The target was Group-specific protein from the Bacillus cereus group, possibly a single domain of it.

Target sequence: MEIEALIVQPKEDVLICNLPCTLEVFEGVLGGNVSLMDLPYGYVLICKENKGKQINKVILKRNIEDTFIVVKKDGETGSVMGVKEEKDLLVDIFSKEHIVEEDFDVLVNVLC

Starting nanobody, numbered sequentially along the chain: EVQLVESGGGLVQAGGSLRLSCVASGIGASVDFMAWYRQPPGNERDWVATIIQDRTTYADSVKGRFTVSRDNAKNTLYLQMNSLEPEDTATYYCWDIITEIWGQGTLVTVSS

The two are predicted to dock like this:
Amino acid sequence: MEIEALIVQPKEDVLICNLPCTLEVFEGVLGGNVSLMDLPYGYVLICKENKGKQINKVILKRNIEDTFIVVKKDGETGSVMGVKEEKDLLVDIFSKEHIVEEDFDVLVNVLC
Amino acid sequence: EVQLVESGGGLVQAGGSLRLSCVASGIGASVDFMAWYRQPPGNERDWVATIIQDRTTYADSVKGRFTVSRDNAKNTLYLQMNSLEPEDTATYYCWDIITEIWGQGTLVTVSS
């Protein structure tokens, strides 16, 4: 099963792509074991478990290093799922260098 | 189905260079979302590099020495390996992130 996800690389424009929704694929994209960080409105940041060498973004007061993936969790099952119509708004959010909780408020009109 | 065939491996002296190729074939084959892995003798398969469209990332151990490129007209992924060290000795595999298909591998031996 493929999901639509954001790939956010240091110093690169945000990329939207379809990926198989498997741990092995996420590990291959990121180059190692992965960890998850919860974001507002049920989004999840998938990043490398080991610290990287290049700061990418500051998200919710945390330095996020190297490439990361943005996906969503299904509120009922807790399973990872793709982003949907709001993907362009997510690109705008993750194009910023510093991302705070209020930056996600643009999603209210789409999600509600 | 997608098939991947690596080639270009062989014996090379330390300090030398080698270019590996990975040809993708079959319905839906592309080299847009690919990775290189290597398996040193008696060890686990290690990530080497990932390419997502035109964006590349590298393991720290090969950064600055290895370069991934692709030729979309030939559905071919390349790994240019420079300044080779005995520790680079391994079977090198290409992996299609989208189809999760592995190639058969090509052996690289770096002599001191």

Every structure and outcome described here came from computational prediction, and no binding was measured.

The first trial, Trp95Lys in the binder's CDR3, gave a far poorer predicted binder than the starting design, which remained the baseline. The tryptophan had rested against Glu24 and Val25 in a target helix, whereas the lysine variant could not be placed on the target with confidence. A positive charge might seem well suited to Glu24, but a thin, flexible lysine probably could not replace the broad nonpolar face of the indole ring.

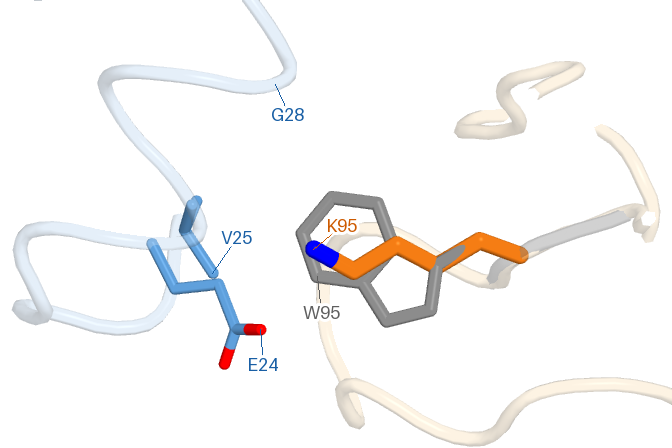
Trp95Lys laid onto the earlier pose near target Glu24, Val25 and Gly28, with the old side chain in gray, the new one in orange and target residues in blue. Each close-up shows one of several predicted models, with close polar atoms joined by dashes; the text counts only contacts that most of the models share.

With Phe33Tyr in CDR1, the modelled interface deteriorated. Both rings lay against Cys17 on a target strand, so the contacts did not explain the difference. Tyrosine adds only a hydroxyl group, which may have been unwelcome beside this largely nonpolar surface.

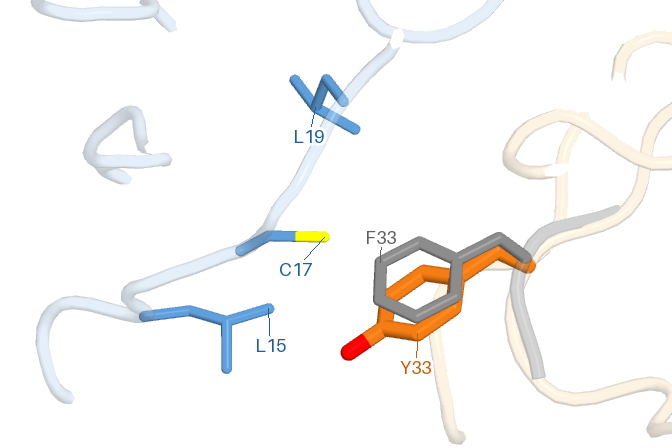
Phe33Tyr beside target Leu15, Cys17 and Leu19.

Ile98Phe, in CDR3, underperformed in silico. The isoleucine had only grazed target Glu2, Asn18, Leu19 and Pro20, while the phenylalanine pressed more fully against Asn18 and Leu19. Closer contact therefore brought no benefit, perhaps because the rigid ring was awkward to accommodate against the strand.

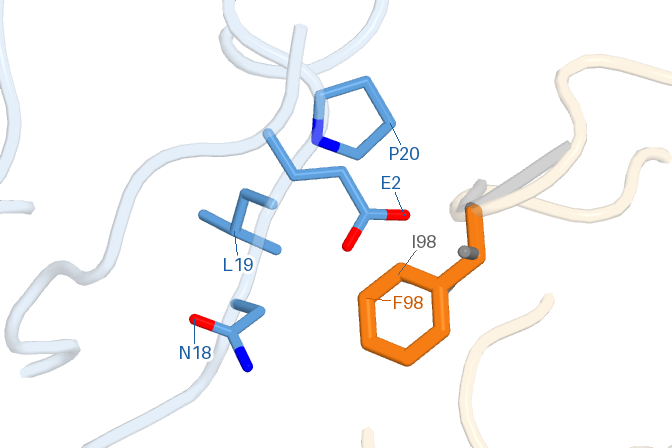
Ile98Phe among target Glu2, Asn18, Leu19 and Pro20.

Ile98Tyr also yielded a poorer predicted binder than the baseline. The light contacts of the isoleucine gave way to packing against target Asn18, with no hydrogen bond evident for the new hydroxyl. Together, the two aromatic substitutions suggested that a large ring fitted this position badly.

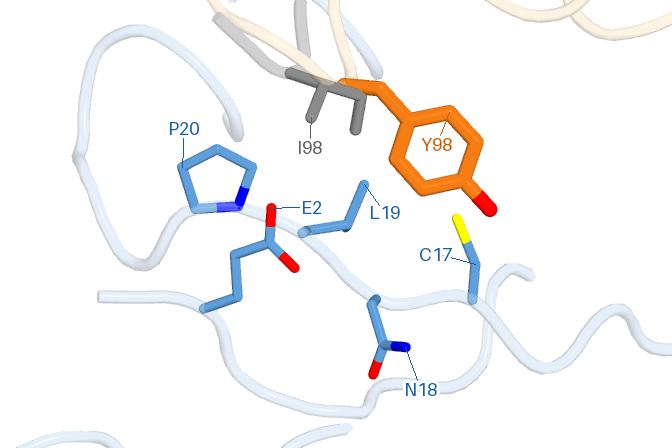
Ile98Tyr with target Glu2, Cys17, Asn18, Leu19 and Pro20.

The next trial introduced Phe33Asn, and the modelled interface deteriorated. The small, polar asparagine hardly reached target Cys17, on which the phenylalanine had rested. Elsewhere, binder Ile52 gained contact with target Leu15 and binder Trp95 with target Gly28, but these gains evidently did not make up for the mutation. Like the tyrosine result, this pointed to a dislike of polar groups at position 33.

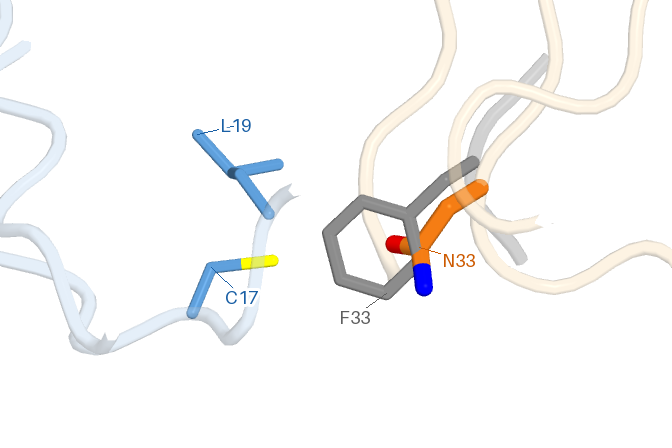
Phe33Asn near target Cys17 and Leu19.

Ile97Phe, in CDR3, performed about as well as the baseline in silico and was not kept. The isoleucine had packed against Val29 of the target helix, and the larger ring extended this contact to Leu19 and Val25. Binder Arg55 also gained a hydrogen bond to target Gln9. However, binder Ile52 lost its contact with target Val29, and binder Glu100 lost its hydrogen bond to target Thr22. The gains and losses may have roughly cancelled.

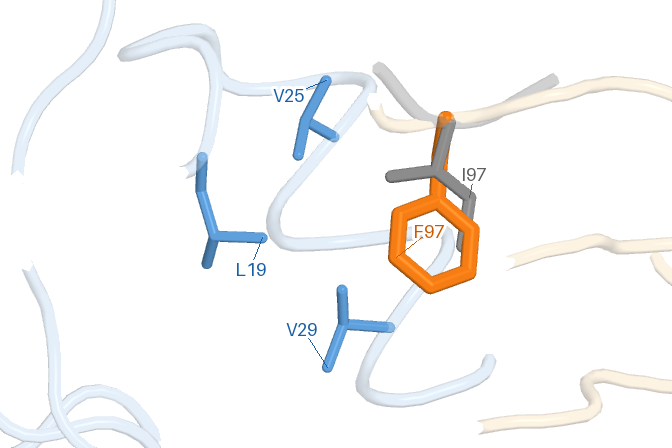
Ile97Phe against target Leu19, Val25 and Val29.

Ile97Leu produced a far better predicted binder and became the new baseline. The leucine kept the contact with target Val29 and added one with Gly28. Leucine and isoleucine are the same size, but leucine branches one carbon farther from the backbone. Since glycine has no side chain and leaves the helix surface open, this shape probably let the leucine settle more closely against it.

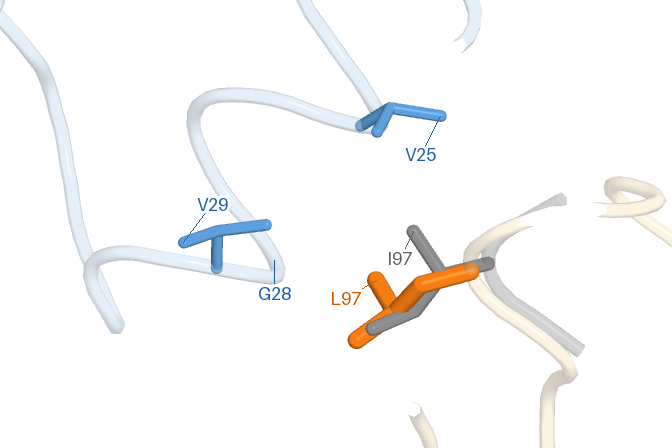
Ile97Leu against target Val25, Gly28 and Val29.

Ser30Asn, in CDR1, left the modelled interface essentially unchanged, and serine was retained. Neither side chain made a consistent contact with the target. An exchange of small polar residues away from the binding surface would be expected to matter little.

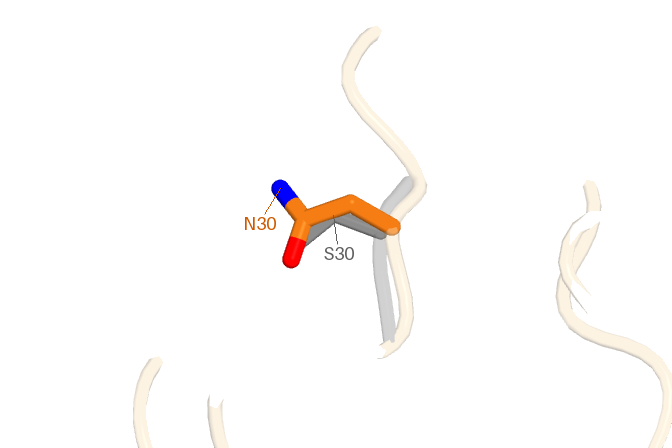
Ser30Asn, with no target residue near enough to be drawn.

Glu100Tyr, in CDR3, underperformed the baseline by a wide margin in silico. The glutamate had lain against target Pro20 and Val25 while forming a hydrogen bond to Thr22 in a target loop. With tyrosine, the prediction did not settle on a reliable binding arrangement. The bulky ring was presumably unable to reproduce the combination of a slender stem and a polar tip that glutamate provided.

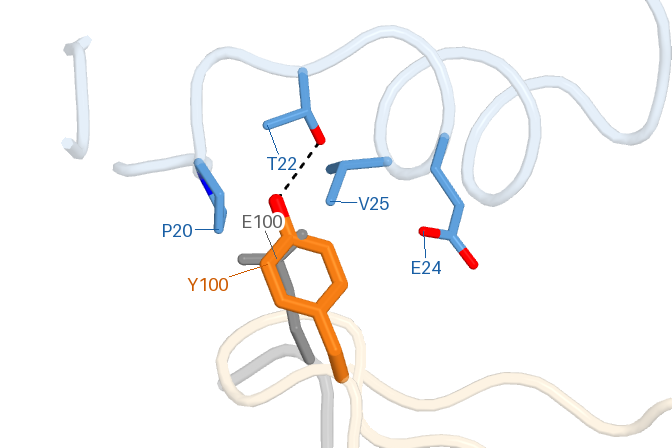
Glu100Tyr near target Pro20, Thr22, Glu24 and Val25.

Ile98Tyr was then tried on the baseline containing Leu97, and the modelled interface deteriorated sharply. As before, the tyrosine packed against target Asn18, replacing the glancing contacts of isoleucine with Glu2, Asn18, Leu19 and Pro20. The neighbouring leucine had thus made the ring no more acceptable, although the contacts did not reveal why the penalty was larger this time.

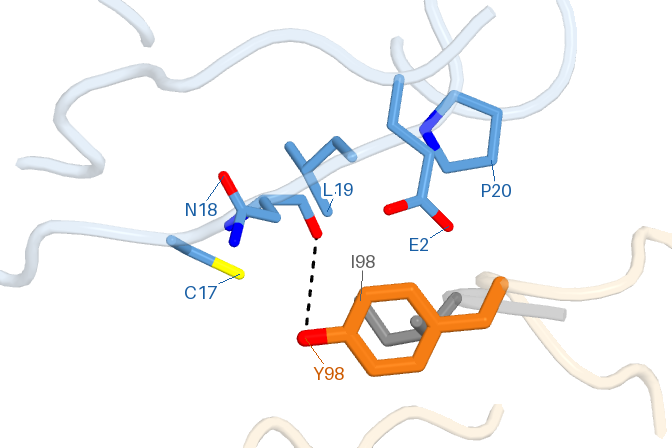
Ile98Tyr alongside target Glu2, Cys17, Asn18, Leu19 and Pro20.

The Ile98Thr variant was a poorer predicted binder. Threonine, which is branched like isoleucine but smaller and more polar, still brushed target Glu2, Asn18 and Pro20 but no longer reached Leu19. Binder Glu100 also came close to target Glu24, a potentially repulsive pairing of negative charges. Since larger and smaller replacements had both fared worse, the size and nonpolar character of isoleucine seemed to suit this position, despite its light contacts.

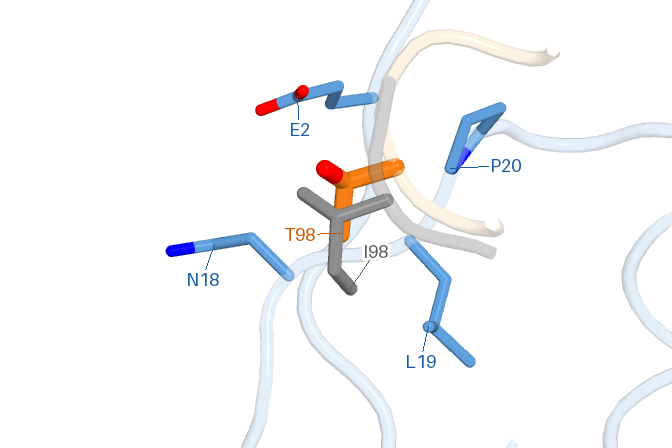
Ile98Thr among target Glu2, Asn18, Leu19 and Pro20.

Leu97Lys caused the modelled interface to deteriorate severely. The leucine had fitted against target Gly28 and Val29, and with lysine in its place no dependable complex emerged. Burying a charged amino group against a nonpolar surface is costly, which could explain why this position accepted isoleucine, phenylalanine and leucine but not lysine.

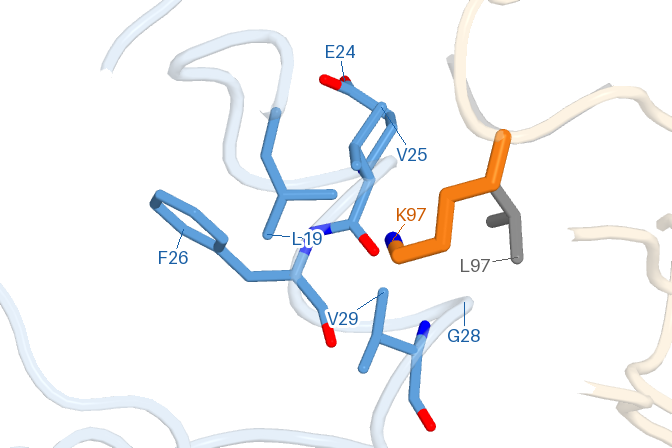
Leu97Lys laid onto the earlier pose, with target Leu19, Glu24, Val25, Phe26, Gly28 and Val29.

Glu100Ile gave a much poorer predicted binder than the baseline. The isoleucine preserved the packing against target Pro20 and Val25 but could not form the hydrogen bond to Thr22. Nonpolar contact alone was apparently insufficient here. Because the hydroxyl of tyrosine had not served either, the position probably depended on the particular reach or charge of the glutamate carboxylate.

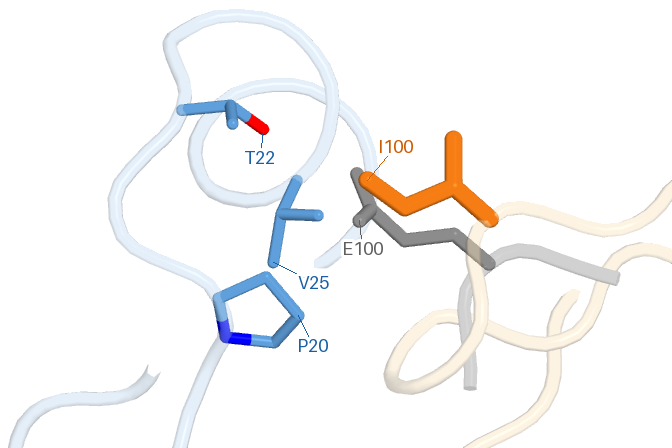
Glu100Ile beside target Pro20, Thr22 and Val25.

When Phe33Asn was repeated with Leu97 present, it underperformed heavily in silico. In this baseline the phenylalanine lay against both Leu15 and Cys17 of the target, while the asparagine kept only Cys17. The binder also shifted on the target, and its Leu97 lost contact with target Val29. A polar residue at position 33 thus appeared to disturb packing well beyond its own site.

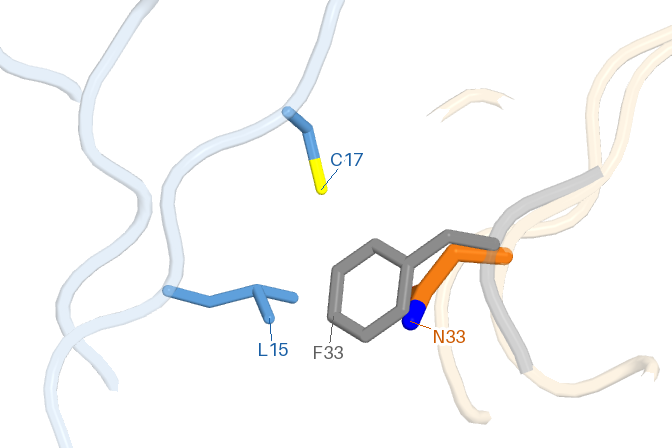
Phe33Asn near target Leu15 and Cys17, with the earlier binder laid onto the new pose.

The Gln53Trp mutation in CDR2 made the design a far poorer predicted binder. The glutamine had packed against Leu15 on a target strand, and the tryptophan variant had no convincing placement on the target. Although a leucine might seem to invite a more hydrophobic partner, there may have been too little room for an indole ring.

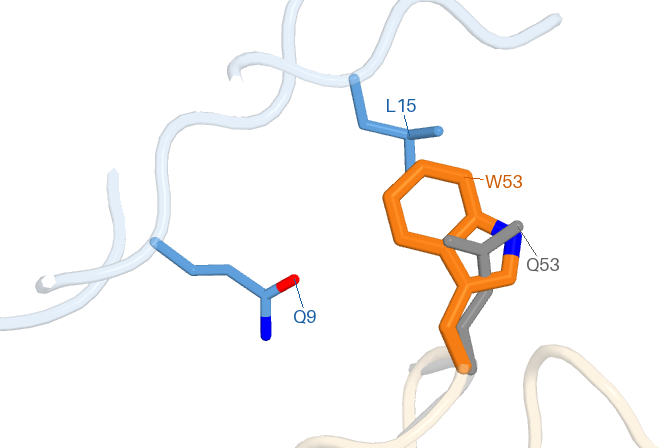
Gln53Trp laid onto the earlier pose, near target Gln9 and Leu15.

With Asp54Asn, also in CDR2, the modelled interface improved, and this variant became the baseline, carrying Leu97 with it. The aspartate had made no lasting contact with the target, whereas the asparagine lightly touched Glu12 in a target loop. So faint a contact was unlikely to explain the gain alone. More plausibly, the neutral amide removed a repulsion from Glu12 while keeping nearly the same shape, since charges can act without direct contact.

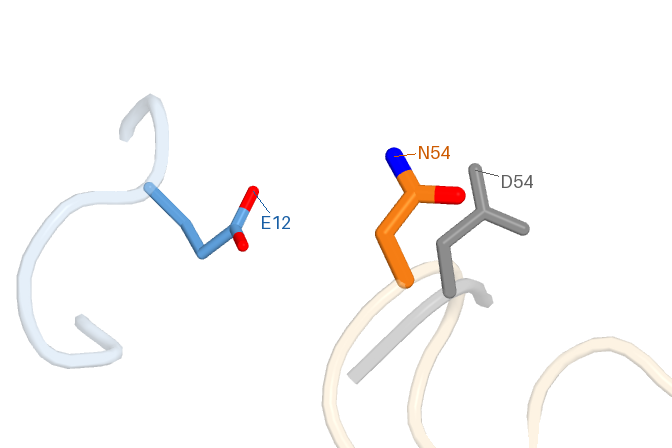
Asp54Asn near target Glu12.

At the adjacent CDR2 position, Arg55Leu underperformed badly in silico. In the baseline, the arginine lay along target Gln9 and Pro10, formed hydrogen bonds to target Gln54 and Thr67, and made a salt bridge with target Asp66. The leucine variant could not be confidently positioned. A purely nonpolar side chain could supply none of these polar interactions and was probably a poor match for the surrounding target loops.

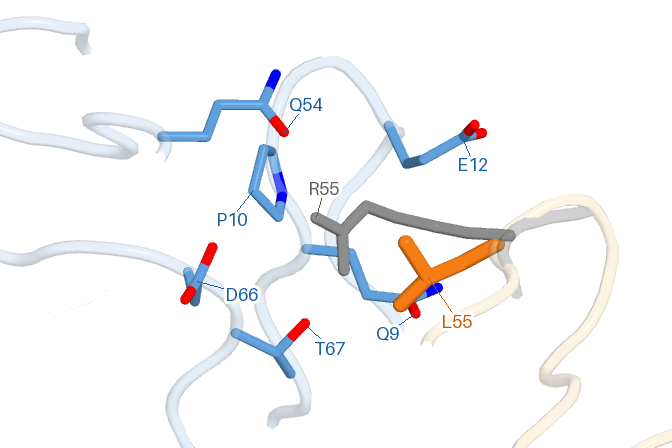
Arg55Leu laid onto the earlier pose, among target Gln9, Pro10, Glu12, Gln54, Asp66 and Thr67.

Phe33Ile outperformed the baseline in silico and was carried forward with Asn54 and Leu97. The phenylalanine had by now been packing against target Ile7, Leu15 and Cys17, yet the isoleucine only skimmed Leu15 and Cys17, and binder Ile52 lost its contact with target Val29. The contacts therefore did not account for the improvement. One reading, consistent with the tyrosine and asparagine results, was that the site preferred a nonpolar residue but did not need the bulk of a ring.

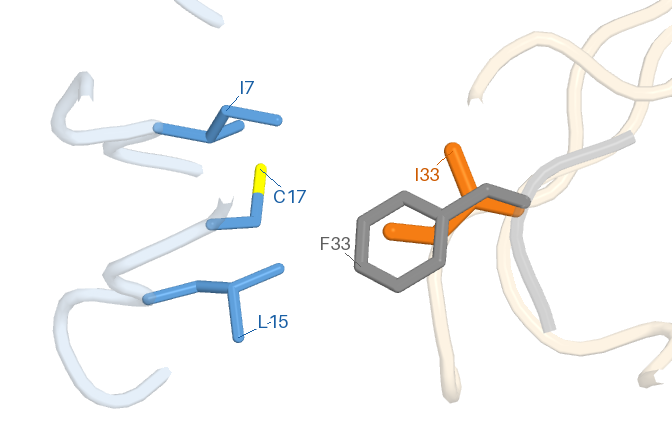
Phe33Ile beside target Ile7, Leu15 and Cys17.

Arg55His gave a predicted binder comparable to the baseline, so arginine was retained. The histidine kept the packing against target Gln9 and Pro10 and added Glu12, but it lacked the hydrogen bond to target Gln54 and the salt bridge with Asp66. Binder Ile52 meanwhile regained its contact with target Val29. The salt bridge was thus apparently dispensable. Set beside the leucine result, this suggested that the position needed a polar side chain that could also lie against the target loop.

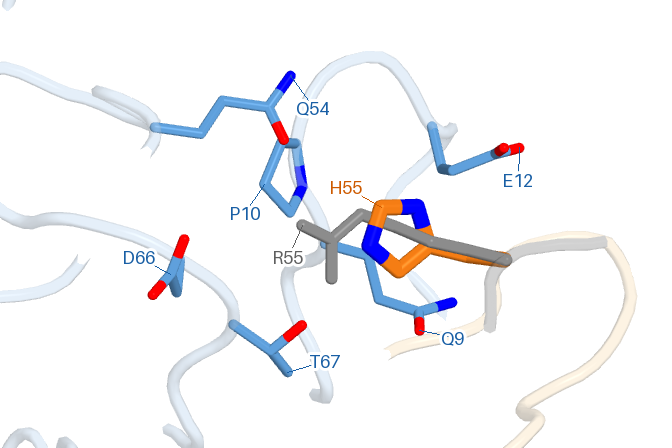
Arg55His among target Gln9, Pro10, Glu12, Gln54, Asp66 and Thr67.

The best design overall combined Phe33Ile, Asp54Asn and Ile97Leu. It was a far better predicted binder than the starting nanobody, and its interface was modelled with confidence.

Final sequence: EVQLVESGGGLVQAGGSLRLSCVASGIGASVDIMAWYRQPPGNERDWVATIIQNRTTYADSVKGRFTVSRDNAKNTLYLQMNSLEPEDTATYYCWDLITEIWGQGTLVTVSS

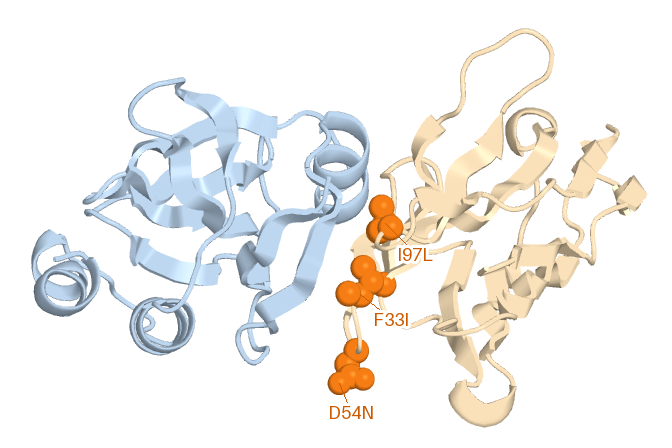
The whole final complex, with the target in pale blue, the binder in pale orange and the side chains that differ from the start as orange spheres.

Taken together, the predictions favored a binder that covered the target helix with well-fitted nonpolar side chains. Binder Trp95 lay against target Glu24 and Val25, and binder Leu97, the source of the largest single gain, against Gly28 and Val29. Lysine was strongly disfavored at both positions. Nearby, glutamate was preferred at binder position 100, against target Pro20 and Val25, although its hydrogen bond to Thr22 was not evident in the final model.

Along the target strands, the predictions favored moderate size. Isoleucine did best at binder positions 33 and 98, even with only light contacts, and glutamine was preferred to tryptophan at position 53, beside target Leu15. Toward the target loops they favored polar residues: neutral asparagine at binder position 54, near target Glu12, and arginine or histidine at position 55, against target Gln9 and Pro10.

Other binder residues contributed to the final modelled interface but were never varied, so their preferences remained unknown. Trp47 rested on target Gly31, and Thr50 touched target Val29 and formed a hydrogen bond to the backbone of Gly28. Ile52 packed against target Ile7 and Gln9, with a backbone hydrogen bond to the latter, and Asp60 formed a salt bridge with target Lys53.

The predictions argued against polar groups at binder position 33, a negative charge at 54, a purely nonpolar side chain at 55 or 100, and added aromatic bulk at 53, 98 or 100. Throughout, they favored matching shape and polarity to the local target surface over simply adding contact.